Designing a minibinder for a Bacillaceae ASCH domain-containing protein

The target was an ASCH domain-containing protein from Bacillaceae: MINRYERIEKMGKDGTENKPIKLKEIKQLVTRQDDVAKVIKGEKTAVRRSNQFANVGDTFELQGVTLEVTHVYRQSLKEVTDADAIKEGYKDLAAYKRAISAIHGGMDWNPKLKVWVHEFKLI

The starting binder was: MLTIEEQEQILAASYVELKKLVKTNPERAIELAKFMLEILEKNDGGLMAAQPREEVEATLAELKSQ

Co-folded model of the target and the binder:
Amino acid sequence: MINRYERIEKMGKDGTENKPIKLKEIKQLVTRQDDVAKVIKGEKTAVRRSNQFANVGDTFELQGVTLEVTHVYRQSLKEVTDADAIKEGYKDLAAYKRAISAIHGGMDWNPKLKVWVHEFKLI
Amino acid sequence: MLTIEEQEQILAASYVELKKLVKTNPERAIELAKFMLEILEKNDGGLMAAQPREEVEATLAELKSQ
């Protein structure tokens, strides 16, 4: 069993204080290698997270490439379309759903779940 | 500190294992469910964080009722 909840006791990774650190840092917006590759190629222009990581106009870097956040909004998963999936770098919604389920150990797509959408462009 | 994706990888493997343990070793399943809920508390940035939390909480409650 991993050590109990060390992040509550500290700020940041291992040596800081006291409260849970929310993962609301723009550098955590896109971190999967598959996703980073798609973003750099221009194939992925959106990412969904359970919390808000950025505001419109914020910038971030991936392997030396700079992106600017162009839209931030809330969305229920029932509202996700084929067009949304294409922005995520998938062929269609069915492919996106399969990938997300696989990432989460086979969990089903919950249409009532609300997420934060961040759209961005290469600059 | 673990990235969102590292936490998601741990949760995904744990979820697969939890499904097996519910059937084969309920006491270990309870321990794993509690572990997963601790990680889910930290990983509130993951895309589906609320859904795994809800499912694991329901599973834990059912296991404790056995």

All structures and outcomes here were computed predictions, with nothing measured in a lab.

Trial 1 made the binder replacements M1I, E31F and A50E, which were expected to leave affinity about the same. Positions 1 and 31 had no lasting hold on the target before or after. In helix 3, E50 leaned on target L113, which alanine had only grazed, but the starting design remained the reference, the best so far.

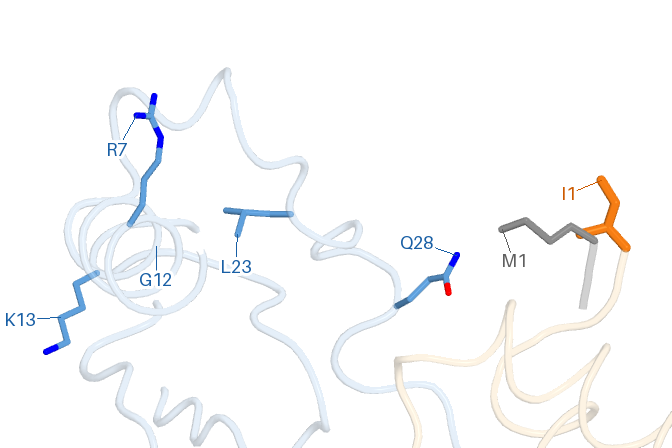
M1I near target L23 and Q28, with the old side chain gray, the new one orange and target residues blue. Dashes in these pictures mark polar contacts in a single prediction; the description keeps to bonds found in a majority of the models.

Trial 2 combined I4Y, E31D and L47I and was expected to hurt. In helix 1, binder I4 had rested against target R49 and F53, while loop residue L47 lay against target R48, I100 and V115. A bulkier ring or altered branching might have fitted poorly, but the variant could not be placed reliably.

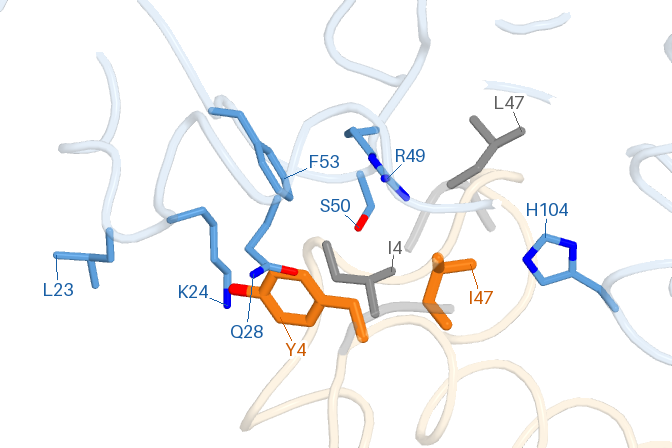
L47I and I4Y with target R49, S50, F53 and H104.

In trial 3, K42W, G45V and G46L were expected to reduce affinity. Both loop glycines had hydrogen-bonded to target S50 through their backbones, whereas binder K42 had no regular partner. Larger side chains may have crowded or stiffened the loop, though the new pose was too uncertain to tell.

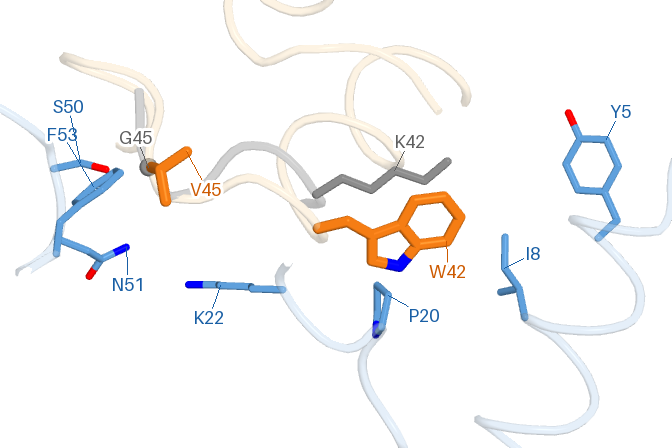
G45V and K42W with target S50, N51 and F53.

Trial 4 tried I4L, A12G and G46A, a set expected to hurt. Binder A12 had sat against target H104, and glycine removes that methyl group and tends to loosen helices. Without a dependable pose, no single replacement could be blamed.

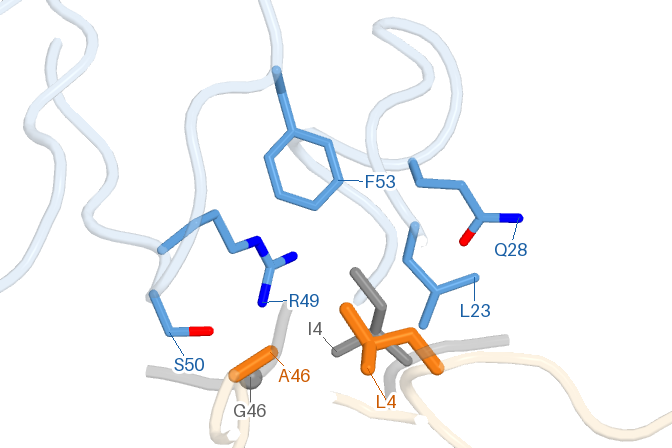
I4L and G46A laid onto the earlier design's pose, near target R49, S50 and F53.

Trial 5 tested I4L alone, with little change in affinity expected. Leucine kept the position hydrophobic, although its placement by target R49 and F53 was uncertain. This suggested that the previous loss involved A12G, G46A or the combination.

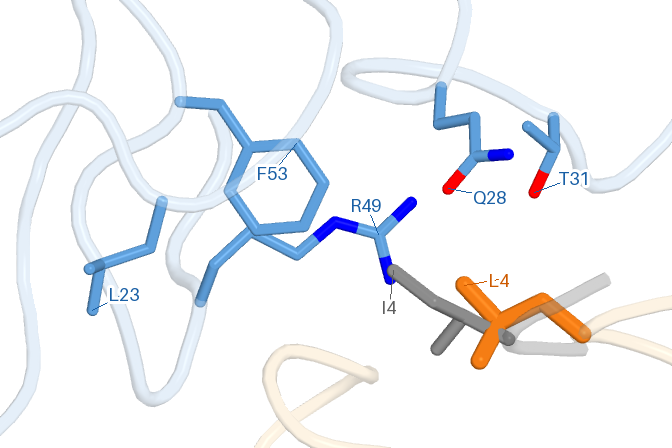
I4L with target Q28, R49 and F53.

E5M, K42R and A50V, in trial 6, were expected to reduce affinity. In helix 1, binder E5 had formed a hydrogen bond with target T31 and a salt bridge with target R49. Methionine could replace neither, a plausible cause, but three residues changed and no clear pose emerged.

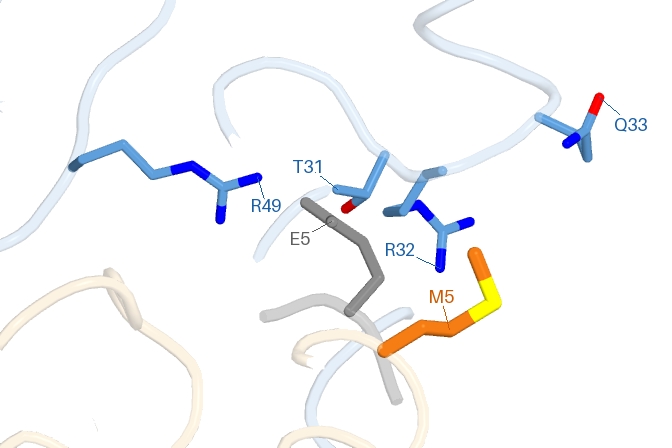
E5M with target T31, R32 and R49.

Trial 7 paired the loop replacements D44K and G46A and was expected to hurt. Both original residues had hydrogen-bonded to target S50, and D44 also to target N51. Reversing a charge and restricting the backbone may have disturbed these bonds, though the variant's placement was unreliable.

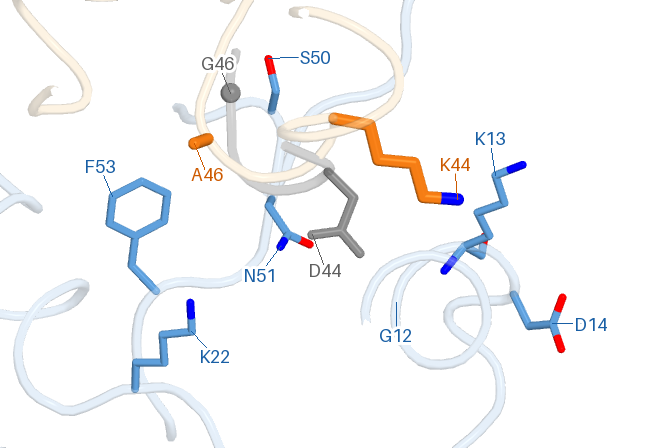
D44K and G46A with target S50, N51 and F53.

Trial 8 made I39A in helix 2, which was expected to reduce affinity. Binder I39 had no consistent target contact and the variant had no trustworthy pose, so contacts did not explain the result. The isoleucine may have supported the binder's own fold.

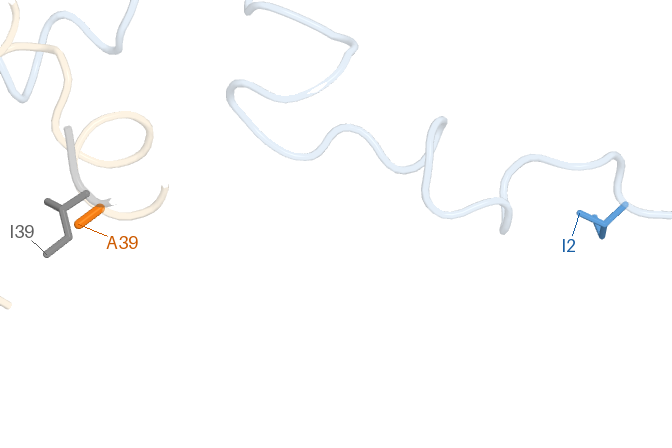
I39A with target I2.

Trial 9 combined D44K, G46A and P52M and was expected to enhance affinity greatly. In helix 3, proline had touched target M107, whereas the longer, flexible methionine reached both M107 and H104. The binder shifted: its L47 met target L77 and its M48 gained a backbone hydrogen bond to target H104, while K44 and A46 only brushed the surface. Since trial 7 differed only in lacking P52M, that replacement made the difference in this background. All three were carried into the new reference.

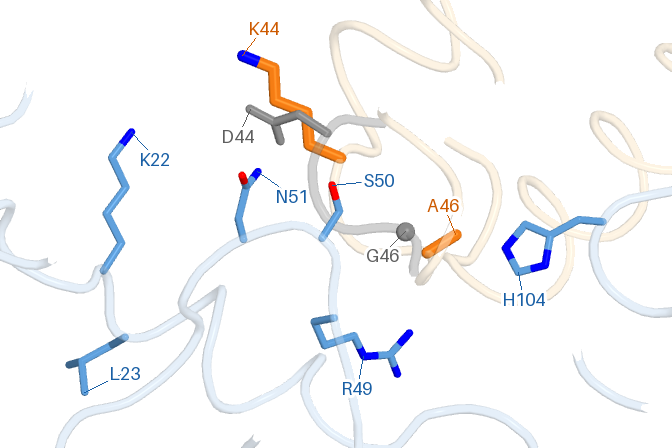
D44K and G46A with target R49, S50, N51 and H104.

In trial 10, G45A was expected to make little difference. Alanine preserved the loop's backbone hydrogen bond with target S50 and added contact with target F53. A methyl group apparently fitted without clear benefit, so the reference kept glycine.

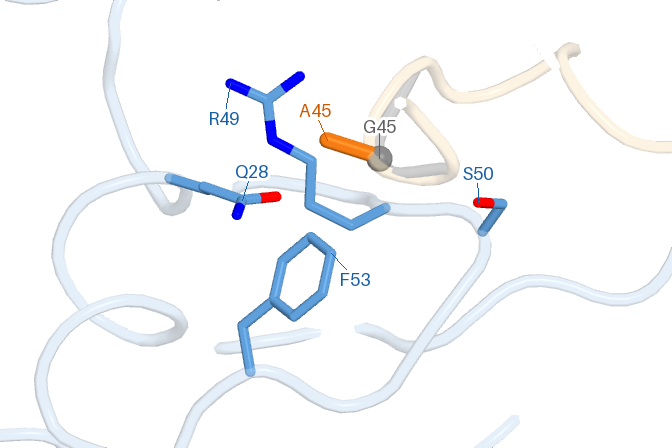
G45A with target S50 and F53.

Trial 11 introduced L47M in the loop, and it was expected to help. Methionine kept leucine's contacts with target R48 and I100 but exchanged target L77 and V115 for Y96 and W109. Its unbranched chain and polarizable sulfur probably suited those aromatic rings. This design became the reference.

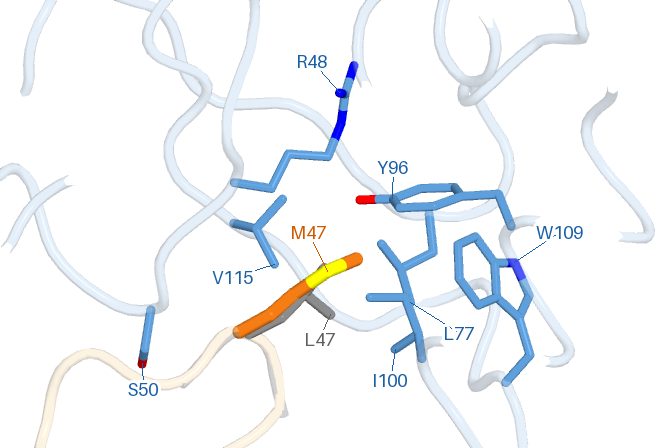
L47M among target R48, L77, Y96, I100, W109 and V115.

A12Y, in trial 12, was expected to reduce affinity sharply. Alanine in helix 1 had touched target H104, and tyrosine reached target I103 too, but the pose moved and binder M52 lost contact with H104. The ring was probably too large for this close approach.

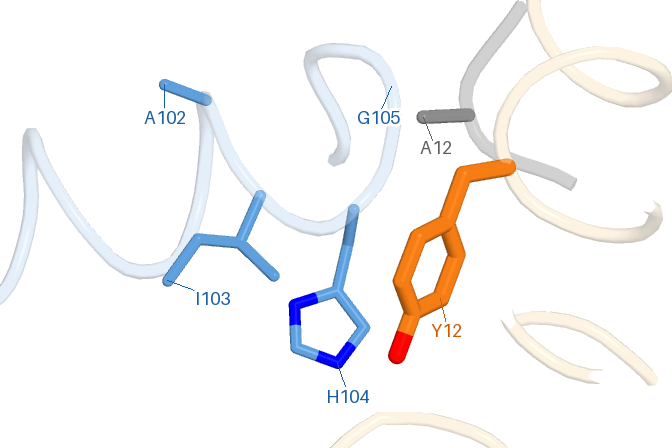
A12Y with target I103, H104 and G105.

Trial 13 joined E5Q with M47A and was expected to hurt badly. Binder Q5 settled against target R32, which glutamate had only skimmed. In the loop, A47 kept target R48 but lost Y96, I100 and W109. Vacating that hydrophobic patch seemed the likelier cause, although neither replacement was tested alone.

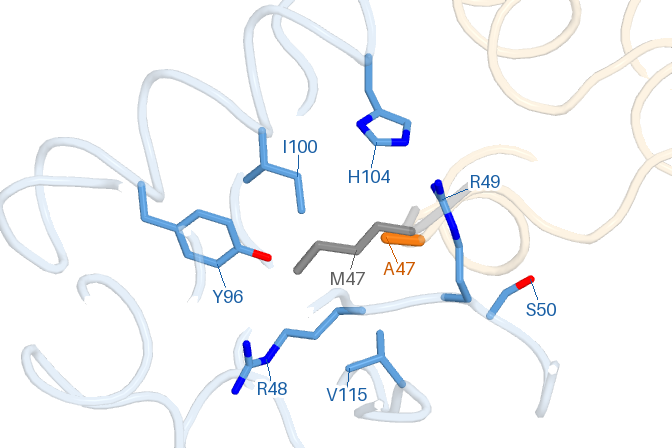
M47A with target R48, Y96 and I100.

In trial 14, N43A and A50E were expected to enhance affinity. Loop position 43 had no stable target contact either way. Like alanine, E50 lightly touched target S50 and L113, but it also approached target K114, perhaps allowing charge attraction. Elsewhere, binder E8, Q51 and E55 gained contacts with target I103, N110 and M107, respectively. The credit could not be divided, and A50E had been part of a neutral set in trial 1. Both replacements entered the reference.

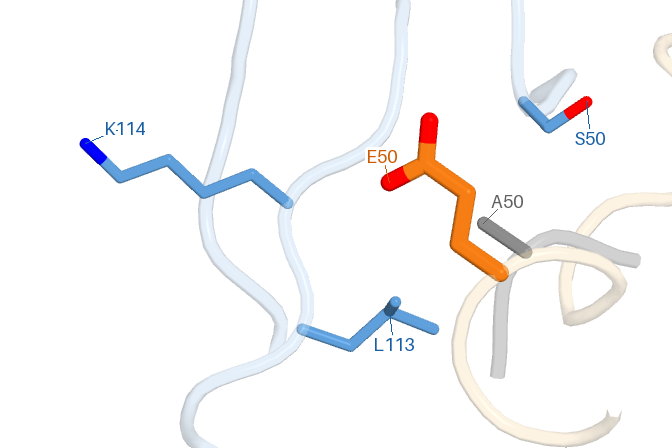
A50E with target S50, L113 and K114.

Trial 15 made L2F, M48Q and M52F, together expected to reduce affinity greatly. Binder position 2 stayed free of the target. Q48 kept methionine's partners and hydrogen-bonded to target H104 and D108, and F52 still touched target H104 and M107. However, binder Y15, M47 and Q51 lost their packing against target G105, Y96 and N110, respectively. Burying a polar amide among hydrophobic residues, or accommodating a rigid ring, may have outweighed the new bonding.

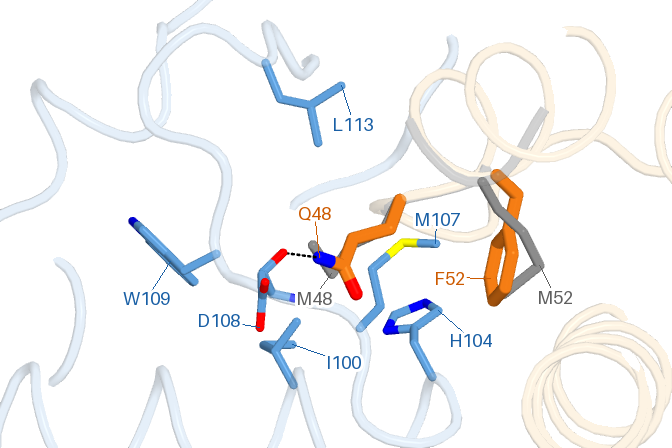
M48Q and M52F with target I100, H104, M107, D108 and L113.

I4L and E38K, in trial 16, were expected to leave affinity essentially unchanged. Binder I4 had lain against target Q28, R49 and F53. Leucine kept F53 and made a backbone hydrogen bond to Q28, apparently a fair exchange, while position 38 in helix 2 stayed off the interface. Neither was kept.

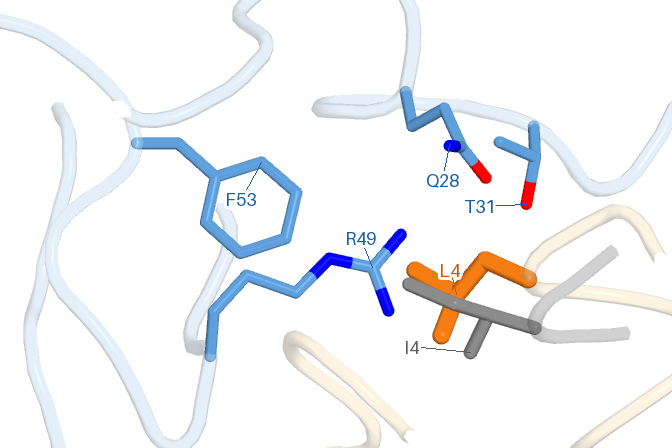
I4L with target Q28, T31, R49 and F53.

Trial 17 paired V16I with Q51E and was expected to hurt substantially. Binder position 16, in helix 1, still touched target G105. In helix 3, Q51 had hydrogen-bonded to the backbone of target D108, whereas glutamate bonded to target N110 instead. Glutamate cannot donate to a backbone carbonyl, and its charge may have been unwelcome near D108, though a cost from V16I could not be excluded.

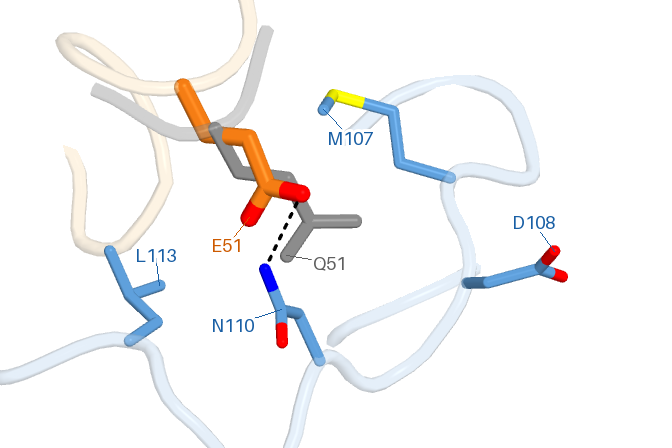
Q51E with target M107, D108, N110 and L113.

Trial 18 tested A43V, which was expected to reduce affinity. Neither residue at this binder loop position engaged the target consistently, so the contacts offered no clear explanation. Branched valine may have suited the loop's shape less well.

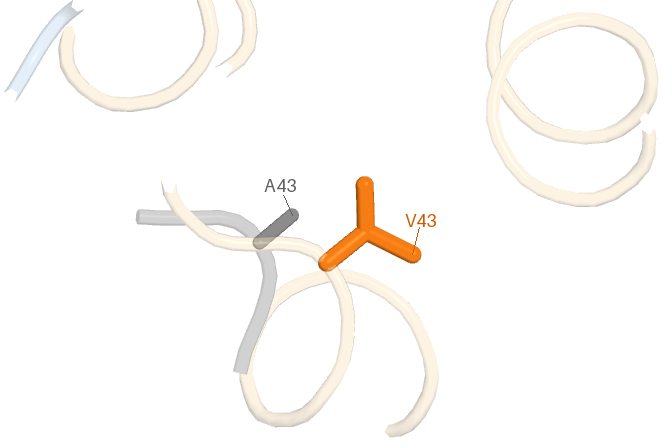
A43V, with no target residue close enough to draw.

The best design overall came from trial 14. It carried N43A, D44K, G46A, L47M, A50E and P52M, had a confidently modelled interface, and was expected to bind far better than the start.

Its sequence was: MLTIEEQEQILAASYVELKKLVKTNPERAIELAKFMLEILEKAKGAMMAEQMREEVEATLAELKSQ

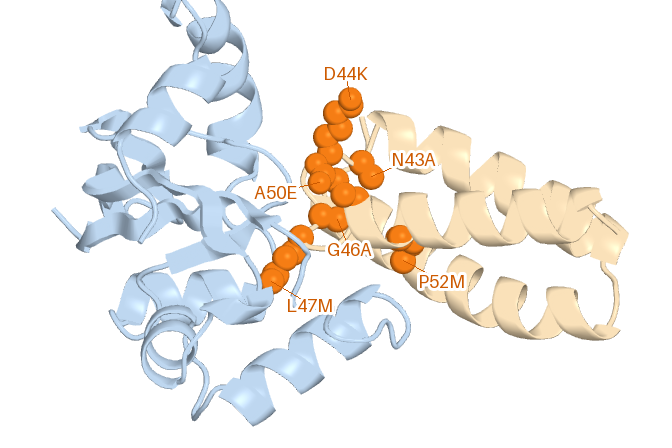
The final complex, with the target pale blue, the binder pale orange and side chains that differ from the start as orange spheres.

For this target, the predictions favored flexible hydrophobic side chains at binder positions 47, 48 and 52, where methionines covered target Y96, I100, H104, M107, W109 and L113. They also favored small residues at binder positions 45 and 46, whose backbones bonded to target S50, and alanine at 12 and 43. Glutamine at 51 appeared useful as a neutral hydrogen-bond donor to the target backbone. Along binder helix 1, position 4 accepted isoleucine or leucine, Y15 and V16 covered target G105, and acidic E5 and E8 paired with target R32 and R49.

The clearest changes to avoid were a large ring at binder position 12 and valine at 43. Combined replacements also argued, less directly, against shrinking 47, making 48 polar, putting a ring at 52, charging 51 or crowding 45 and 46. Added contacts alone did not guarantee better predicted affinity.